Mutating a nanobody against a lipocalin-like protein

The target was a lipocalin-like domain-containing protein from an Acidobacteriota bacterium.

Target sequence: MLAMSVVPSSVRAACTNHTGAGTWGFSTSGSIPAIGAVAATGIFTQDVSGKITGKQTRSLNGDIADETFTGTGTINPDCTGTATIQVFESGVLVRTTTLNVVYDDGGREARAVFTSLVLADGTSLPTIITFEARRVFPKKSD

Starting nanobody (numbered sequentially along the chain): QVQLVESGGGLVQVGGSLRLSCVVSGSVGLIYFMGWYRQAPGKRREMVADISLLGITDYAGSVKGRFTISRDNAKKTSYLQMNNVKPEDTGVYYCRLLSRRVYWGQGTQVTVSS

The two are predicted to dock like this:
């Protein structure tokens, strides 16, 4: 009788906090129904602790602004995750967003949907915004 | 150098009508929301009405059906039409706008008398 045994749960995990570490280019698109259409493109870094920093150019109903952001991300073994991002214009906090993220293609790509957007005064806005990201420099070990 | 100038406040009889205006001057960028808040003596400032850039409105329950907010984006102006006013509508009414940051007007008094 041939028996194959594998340690199932830890061997089956595909993602760790290292999966998100690196430099990412991204775009966002969608809408904020109360305000208008949204598009953005930018670049960010995420470290192994999940710290995020970056910058973007965004169009909000045709209004163009350059923004910076900081945040934190968490990655689950099933390659899902969440992120919380604070966005700044000229050093002033203008909004905080949260995202649900999925990492795929061996951790080379990520996609997400915004799950909340809160303006600096605490106003929460519904959103229909997606996020797509790809590594600027593919990881050698992955 | 942003200014919010409220007008239209004053004395109004119970059941009457009053129209408030708020004109924005200066460079504020895109105005996401324009709104009206009020404060009666001894009470907290409360939201009355709010209107988004695309015209989505929100009202305090106490004013629904009686007050109407509107905005003219070309003139950077909001309006609060107050109909069928009640004594509890008495207070200082503040224009508020939300762009990159929050801006407040100086307030205009509304007094409802019988």
């Amino acid at each position: 009788m041939l028996a194959m045994s594998v340690v199932p749960s830890s061997v089956r995990a595909a993602c760790t906090n290292h999966t998100g570490a690196g430099t990412w280019g991204f775009s966002t698109s969608g809408s904020i129904p109360a305000i208008g259409a949204v598009a953005a493109t930018g670049i960010f870094t995420q470290d192994v602790s999940g710290k995020i920093t970056g910058k973007q150019t965004r169009s909000l109903n045709g209004d163009i602004a350059d923004e910076t952001f900081t945040g934190t991300g968490t990655i689950n073994p099933d390659c899902t995750g969440t992120a919380t991002i604070q966005v700044f214009e000229s050093g002033v906090l203008v909004r905080t967003t949260t995202l649900n993220v999925v990492y795929d293609d061996g951790g080379r790509e990520a996609r997400a949907v915004f799950t909340s957007l809160v303006l600096a005064d605490g106003t929460s806005l519904p959103t229909i915004i997606t996020f797509e990201a790809r590594r600027v420099f593919p990881k050698k070990s992955d | 150098q942003v200014q919010l100038v409220e007008s239209g406040g004053g004395l109004v009889q119970v059941g009457g009508s009053l129209r408030l205006s708020c004109v924005v001057s200066g460079s504020v960028g895109l105005i996401y929301f324009m709104g009206w808040y009020r404060q009666a003596p001894g009470k907290r400032r409360e939201m009355v009405a709010d209107i988004s850039l695309l015209g989505i409105t929100d009202y305090a329950g106490s004013v629904k059906g009686r007050f109407t907010i509107s905005r003219d984006n070309a003139k950077k102006t909001s309006y609060l039409q107050m109909n069928n006013v009640k004594p509890e509508d008495t207070g200082v009414y503040y224009c508020r706008l939300l762009s990159r940051r929050v801006y407040w007007g100086q307030g205009t008094q509304v007094t409802v008398s019988s």

All structures and changes in binding described here are computed predictions, and none was checked by experiment.

Round 1. Phe33Trp with Leu98Val likely disfavored complex formation, and heavily. In the starting binder, Phe33 in CDR1 rested against the target's Ile35 and Leu125, while Leu98 in CDR3 lay against its Leu119 and Asp121. The variant had no reliable bound pose. A larger ring may have crowded one patch, or the shorter valine may have fallen short of the other.

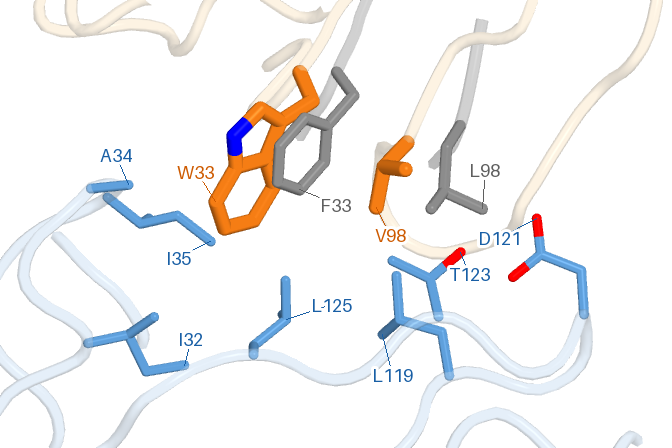
Phe33Trp and Leu98Val near the target's Ile35, Leu119, Asp121 and Leu125, with old side chains gray, new ones orange and target residues blue. Each close-up shows one of several predicted models, with close polar atoms joined by dashes; the discussion ignores those that don't recur across predictions.

Round 2. With Phe33Trp and Leu98Ile, engagement with the target likely faded sharply. Isoleucine matches leucine in size but branches closer to the backbone, which could alter its fit against the target's Leu119. Again no trustworthy pose emerged. The shared tryptophan was a suspect, though both rounds also replaced Leu98.

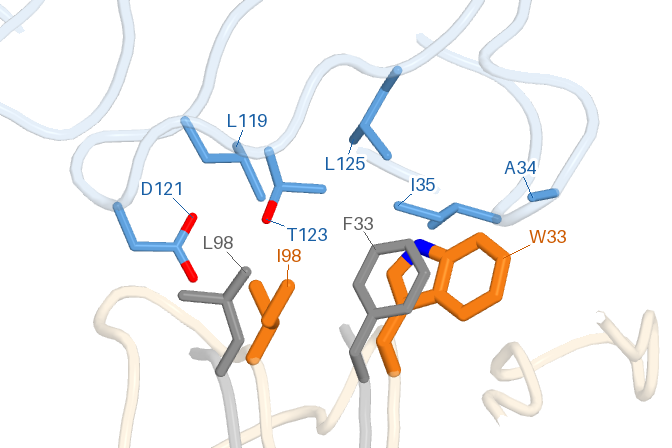
Phe33Trp and Leu98Ile with the target's Ile35, Leu119, Asp121 and Leu125.

Round 3. Introducing Leu54Phe and Arg96Val greatly decreased the binder's predicted affinity. Leu54 in CDR2 had touched the target's Ala34 and Ile35 and formed a backbone-to-backbone hydrogen bond with Ala34. Arg96 in CDR3 had made a salt bridge to the target's Asp121, which valine cannot do. The variant could not be placed with confidence, and either the added bulk or the missing charge might have been responsible.

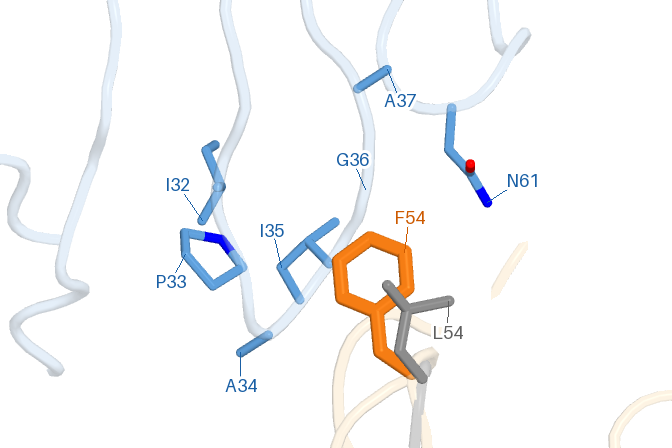
Leu54Phe, with the variant laid onto the earlier pose, near the target's Pro33, Ala34, Ile35 and Gly36.

Round 4. Once the binder acquired Leu98Arg, the modelled complex was far less stable. Arginine might look like a good partner for the target's Asp121, but the leucine had also covered the target's Leu119, and no dependable pose survived the swap. This single mutation suggested that hydrophobic contact mattered more here than another positive charge.

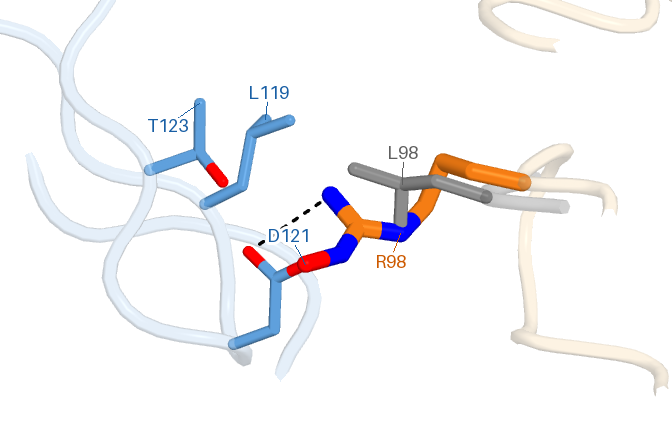
Leu98Arg beside the target's Leu119, Asp121 and Thr123.

Round 5. Phe33Trp with Arg100Lys likely worked strongly against complex formation. Arg100 in CDR3 had formed a salt bridge with the target's Glu89. Lysine keeps the charge but lacks arginine's flat guanidinium group, which can donate several hydrogen bonds at once. The pose was uncertain, as in every variant carrying Trp33, so the lysine's own effect was unclear.

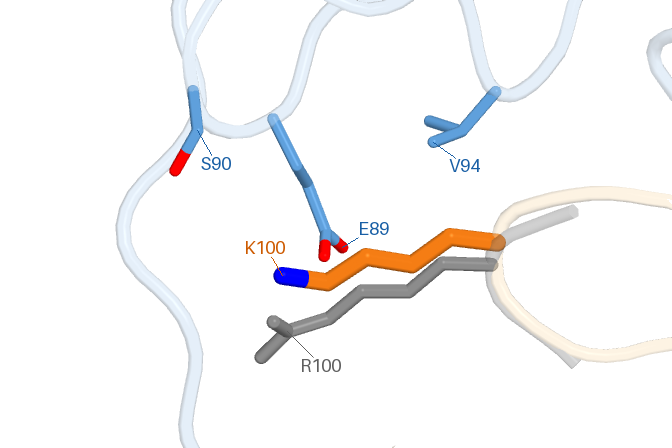
Arg100Lys near the target's Glu89, Ser90 and Val94.

Round 6. The Ile56Leu and Arg96Asp variant's engagement with the target likely dropped steeply. Ile56 in CDR2 had leaned on the target's Ala34, and leucine was a modest change of shape. Aspartate, however, put a negative charge where Arg96 had paired with the target's Asp121. Repulsion seemed the more plausible cause, but the mutations came together and gave no credible pose to inspect.

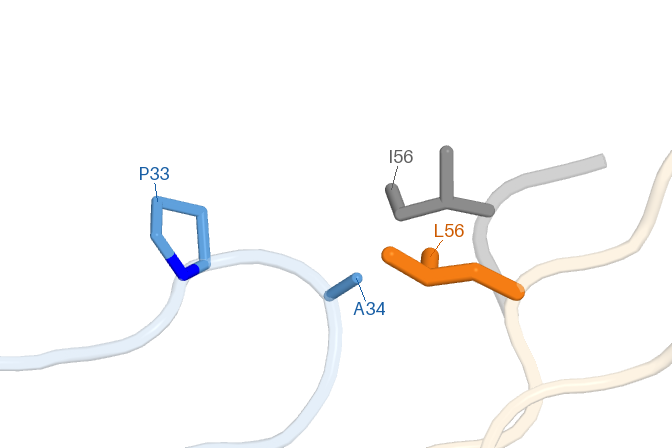
Ile56Leu next to the target's Pro33 and Ala34.

Round 7. Introducing Ser52Arg cut predicted affinity severely. The binder's small Ser52, in CDR2, had sat against the target's Ala34 and hydrogen-bonded to its backbone. Arginine probably could not fit so close to the main chain or reproduce that short-range bond, and the binder no longer settled into a convincing position.

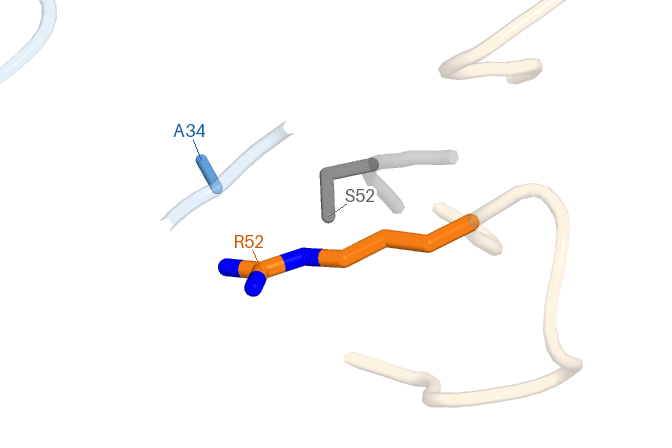
Ser52Arg beside the target's Ala34.

Round 8. With Leu53Tyr in the binder, the complex was predicted to be more stable. Leu53 in CDR2 had only grazed the target's Ala34, Ile35 and Asn61, whereas tyrosine made firm contact with Ile35. Its broad ring presumably reached hydrophobic surface that leucine had left underused. This variant became the working design.

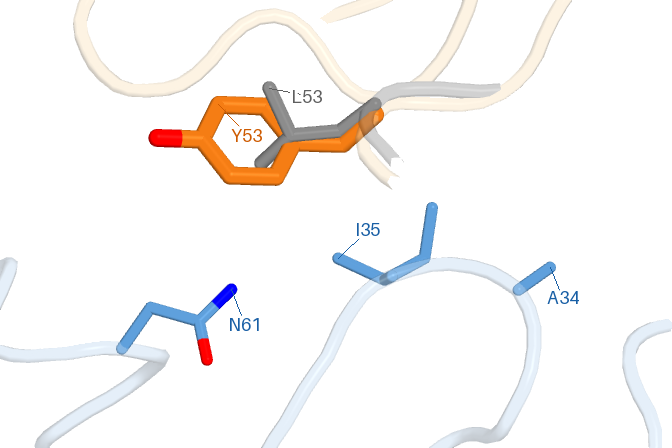
Leu53Tyr among the target's Ala34, Ile35 and Asn61.

Round 9. Arg96Ile likely disfavored complex formation relative to the new working design. The salt bridge to the target's Asp121 disappeared, and isoleucine found no lasting contact in its place. The binder's Arg100 also lost its contact with the target's Val94. Made alone, this mutation supported the idea that the charge pair helped hold CDR3 in position.

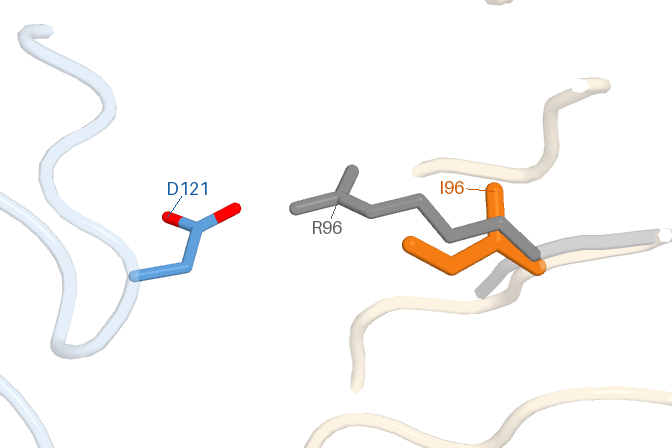
Arg96Ile near the target's Asp121.

Round 10. The Val102Asp variant's engagement with the target likely weakened. Val102 in CDR3 had rested against the target's Asp121, while aspartate made no consistent contact, perhaps because the two acids repelled each other. Elsewhere, the binder's Leu30 gained a backbone hydrogen bond to the target's Asp63, but its Phe33 came away from the target's Ile35. The working design kept valine.

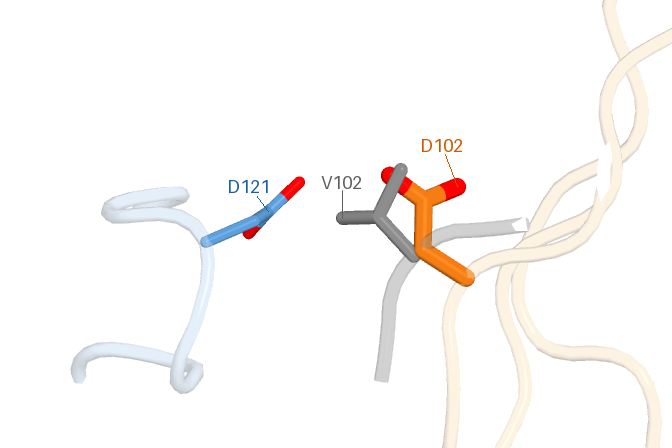
Val102Asp near the target's Asp121.

Round 11. Introducing Tyr32Leu and Leu54Ala increased predicted affinity. In the working design, Tyr32 in CDR1 had touched the target's Ile35, Leu60 and Leu119, and leucine retained Ile35 and Leu119. Ala54 kept the backbone hydrogen bond to the target's Ala34 and the contacts with Ala34 and Ile35, giving up only Gly36. The binder's Phe33 lost contact with Ile35. Since contacts were only lost, they did not explain the gain, although smaller side chains may have let the loops seat more comfortably. Neither mutation could be credited alone, and both entered the working design.

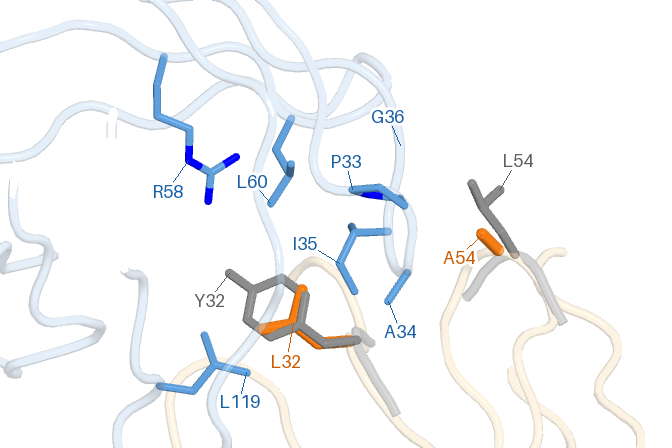
Tyr32Leu and Leu54Ala with the target's Ala34, Ile35, Gly36, Leu60 and Leu119.

Round 12. When the binder acquired Ala54Ile and Arg100Lys, the computed complex became much less stable. Ile54 still touched the target's Ala34 and Ile35, but the backbone hydrogen bond was gone. The binder's Ser52 and Tyr53 lost their packing against Ala34 and Ile35 respectively, though its Phe33 regained Ile35. Lys100 stayed against the target's Glu89 and Val94 without forming the salt bridge. Leucine had been tolerated at position 54, so isoleucine's branching near the backbone may have mattered more than its size. With two polar anchors lost together, the blame could not be divided.

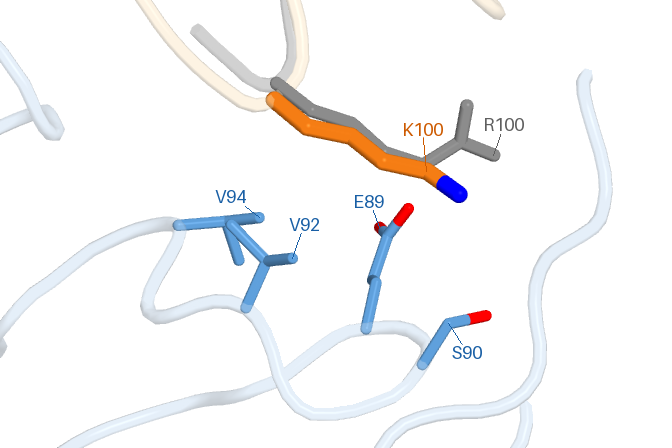
Arg100Lys with the target's Glu89, Val92 and Val94.

Round 13. Phe33Arg with Val102Asn likely disfavored complex formation by a wide margin. The binder adopted a different pose. Phe33 had been lying against the target's Leu119, Thr123 and Leu125, whereas Arg33 formed a salt bridge with its Asp63 and came close to its like-charged Arg58. Asn102 made no stable contact, though valine had by then only brushed the target's Asp121. The new salt bridge apparently could not make up for leaving the hydrophobic patch.

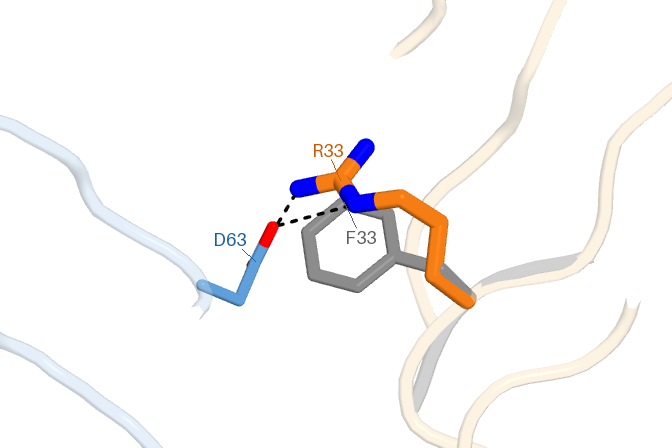
Phe33Arg and the target's Asp63, with the old binder laid onto the new pose.

Round 14. For the Leu30Arg and Phe33Leu variant, engagement with the target likely fell a long way. Leu30 in CDR1 had touched the target's Leu60 and Asp63. Arginine kept Asp63 and hydrogen-bonded to the backbone of the target's Asn61, while Leu33 left phenylalanine's patch and merely skimmed the target's Ala34. As the pose shifted, the binder's Leu32 traded Leu119 for Leu60, its Arg96 hydrogen-bonded to Thr123, and its Val102 reached Leu119. The binder's Ser52 lost both its bond and its packing with Ala34. The new contacts seemed a poor exchange, though neither mutation was tested alone.

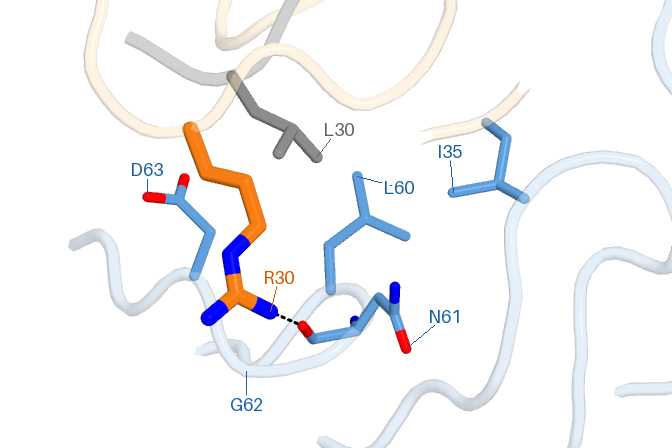
Leu30Arg near the target's Leu60, Asn61 and Asp63.

Round 15. Introducing Arg96Tyr and Arg100Asn lowered predicted affinity. Both CDR3 salt bridges, to the target's Asp121 and Glu89, were removed. Tyr96 held no steady contact, and the short, neutral Asn100 only skirted the target's Glu89, Val92, Leu93 and Val94. The binder's Leu98 also slipped off the target's Leu119, suggesting that the arginines had helped position their hydrophobic neighbor.

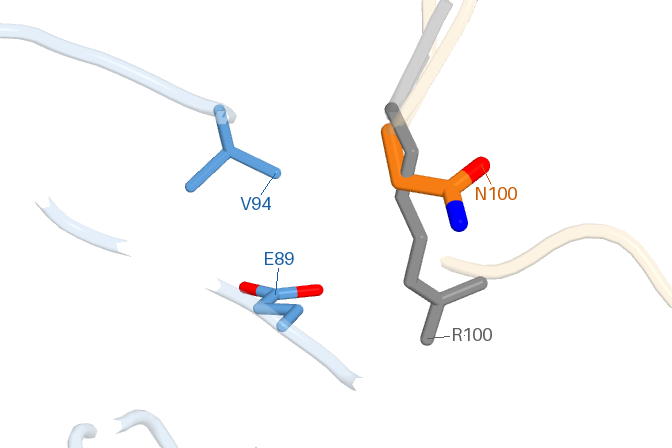
Arg100Asn near the target's Glu89 and Val94.

Round 16. With Thr57Ile in the binder, the complex was expected to be about as stable as before. Neither threonine nor isoleucine at this CDR2 position made sustained contact with the target, so the extra hydrophobicity presumably had nothing to act on. The working design kept threonine.

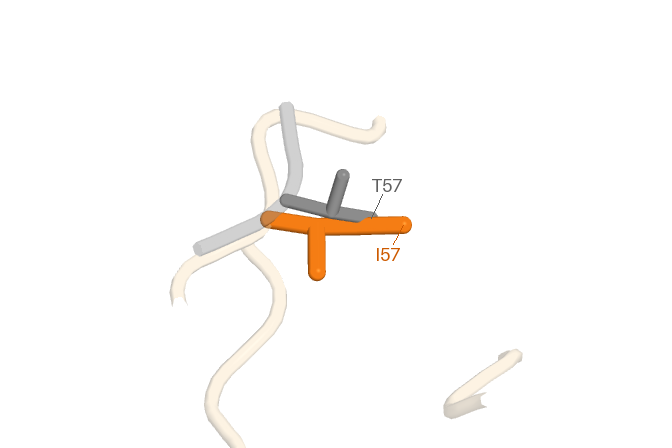
Thr57Ile, with no target residue close enough to be drawn.

Round 17. Leu98Trp likely made complex formation less favorable. Tryptophan touched the same target residues as leucine, Leu119 and Asp121, and the binder's Phe33 regained contact with the target's Ile35. However, the binder's Arg100 now sat close to the target's Arg58. The bulky ring may have nudged CDR3 toward that repulsion, and the mutation was not kept.

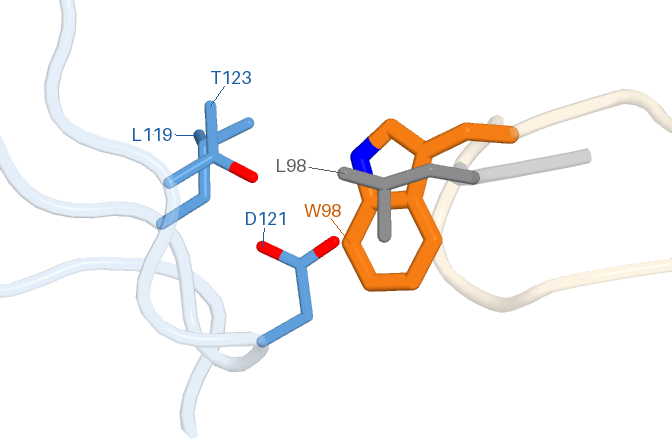
Leu98Trp against the target's Leu119, Asp121 and Thr123.

The best design overall was the one from round 11, carrying Tyr32Leu, Leu53Tyr and Leu54Ala. It was predicted to bind far better than the starting nanobody, and its interface was modelled with confidence.

Final sequence: QVQLVESGGGLVQVGGSLRLSCVVSGSVGLILFMGWYRQAPGKRREMVADISYAGITDYAGSVKGRFTISRDNAKKTSYLQMNNVKPEDTGVYYCRLLSRRVYWGQGTQVTVSS

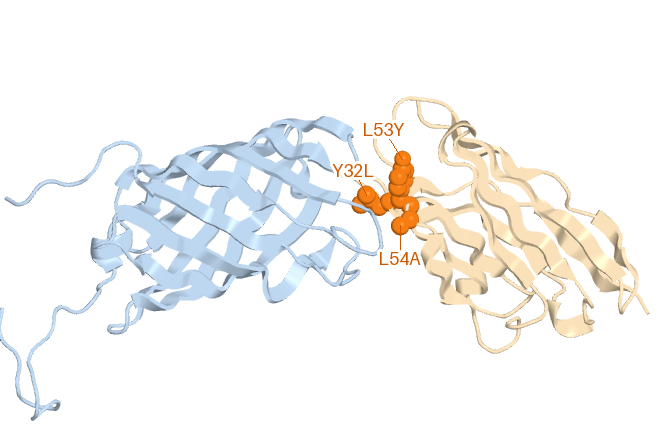
The final complex, with the target pale blue, the binder pale orange and the side chains that differ from the start as orange spheres.

For this target, the predictions favor a close fit between CDR2 and the target's Ala34 and Ile35. The binder's small Ser52 and the backbone of its Ala54 supplied hydrogen bonds to Ala34, with Ile56 packed alongside and the aromatic Tyr53 against Ile35. In CDR1 they favor hydrophobic side chains: Leu30 on the target's Leu60 and Asp63, Leu32 on its Ile35 and Leu119, and Phe33 on its Leu119, Thr123 and Leu125. In CDR3 they favor Leu98 against the target's Leu119, flanked by Arg96 and Arg100 pairing with its Asp121 and Glu89.

The predictions argue against arginine at binder position 52, arginine or tryptophan at 98, an acid at 102, and losing the positive charge at 96. Every variant that replaced Phe33 or Arg100, or put phenylalanine or isoleucine at 54, also fared worse. Those changes always came with a second mutation, so they call for more tentative caution.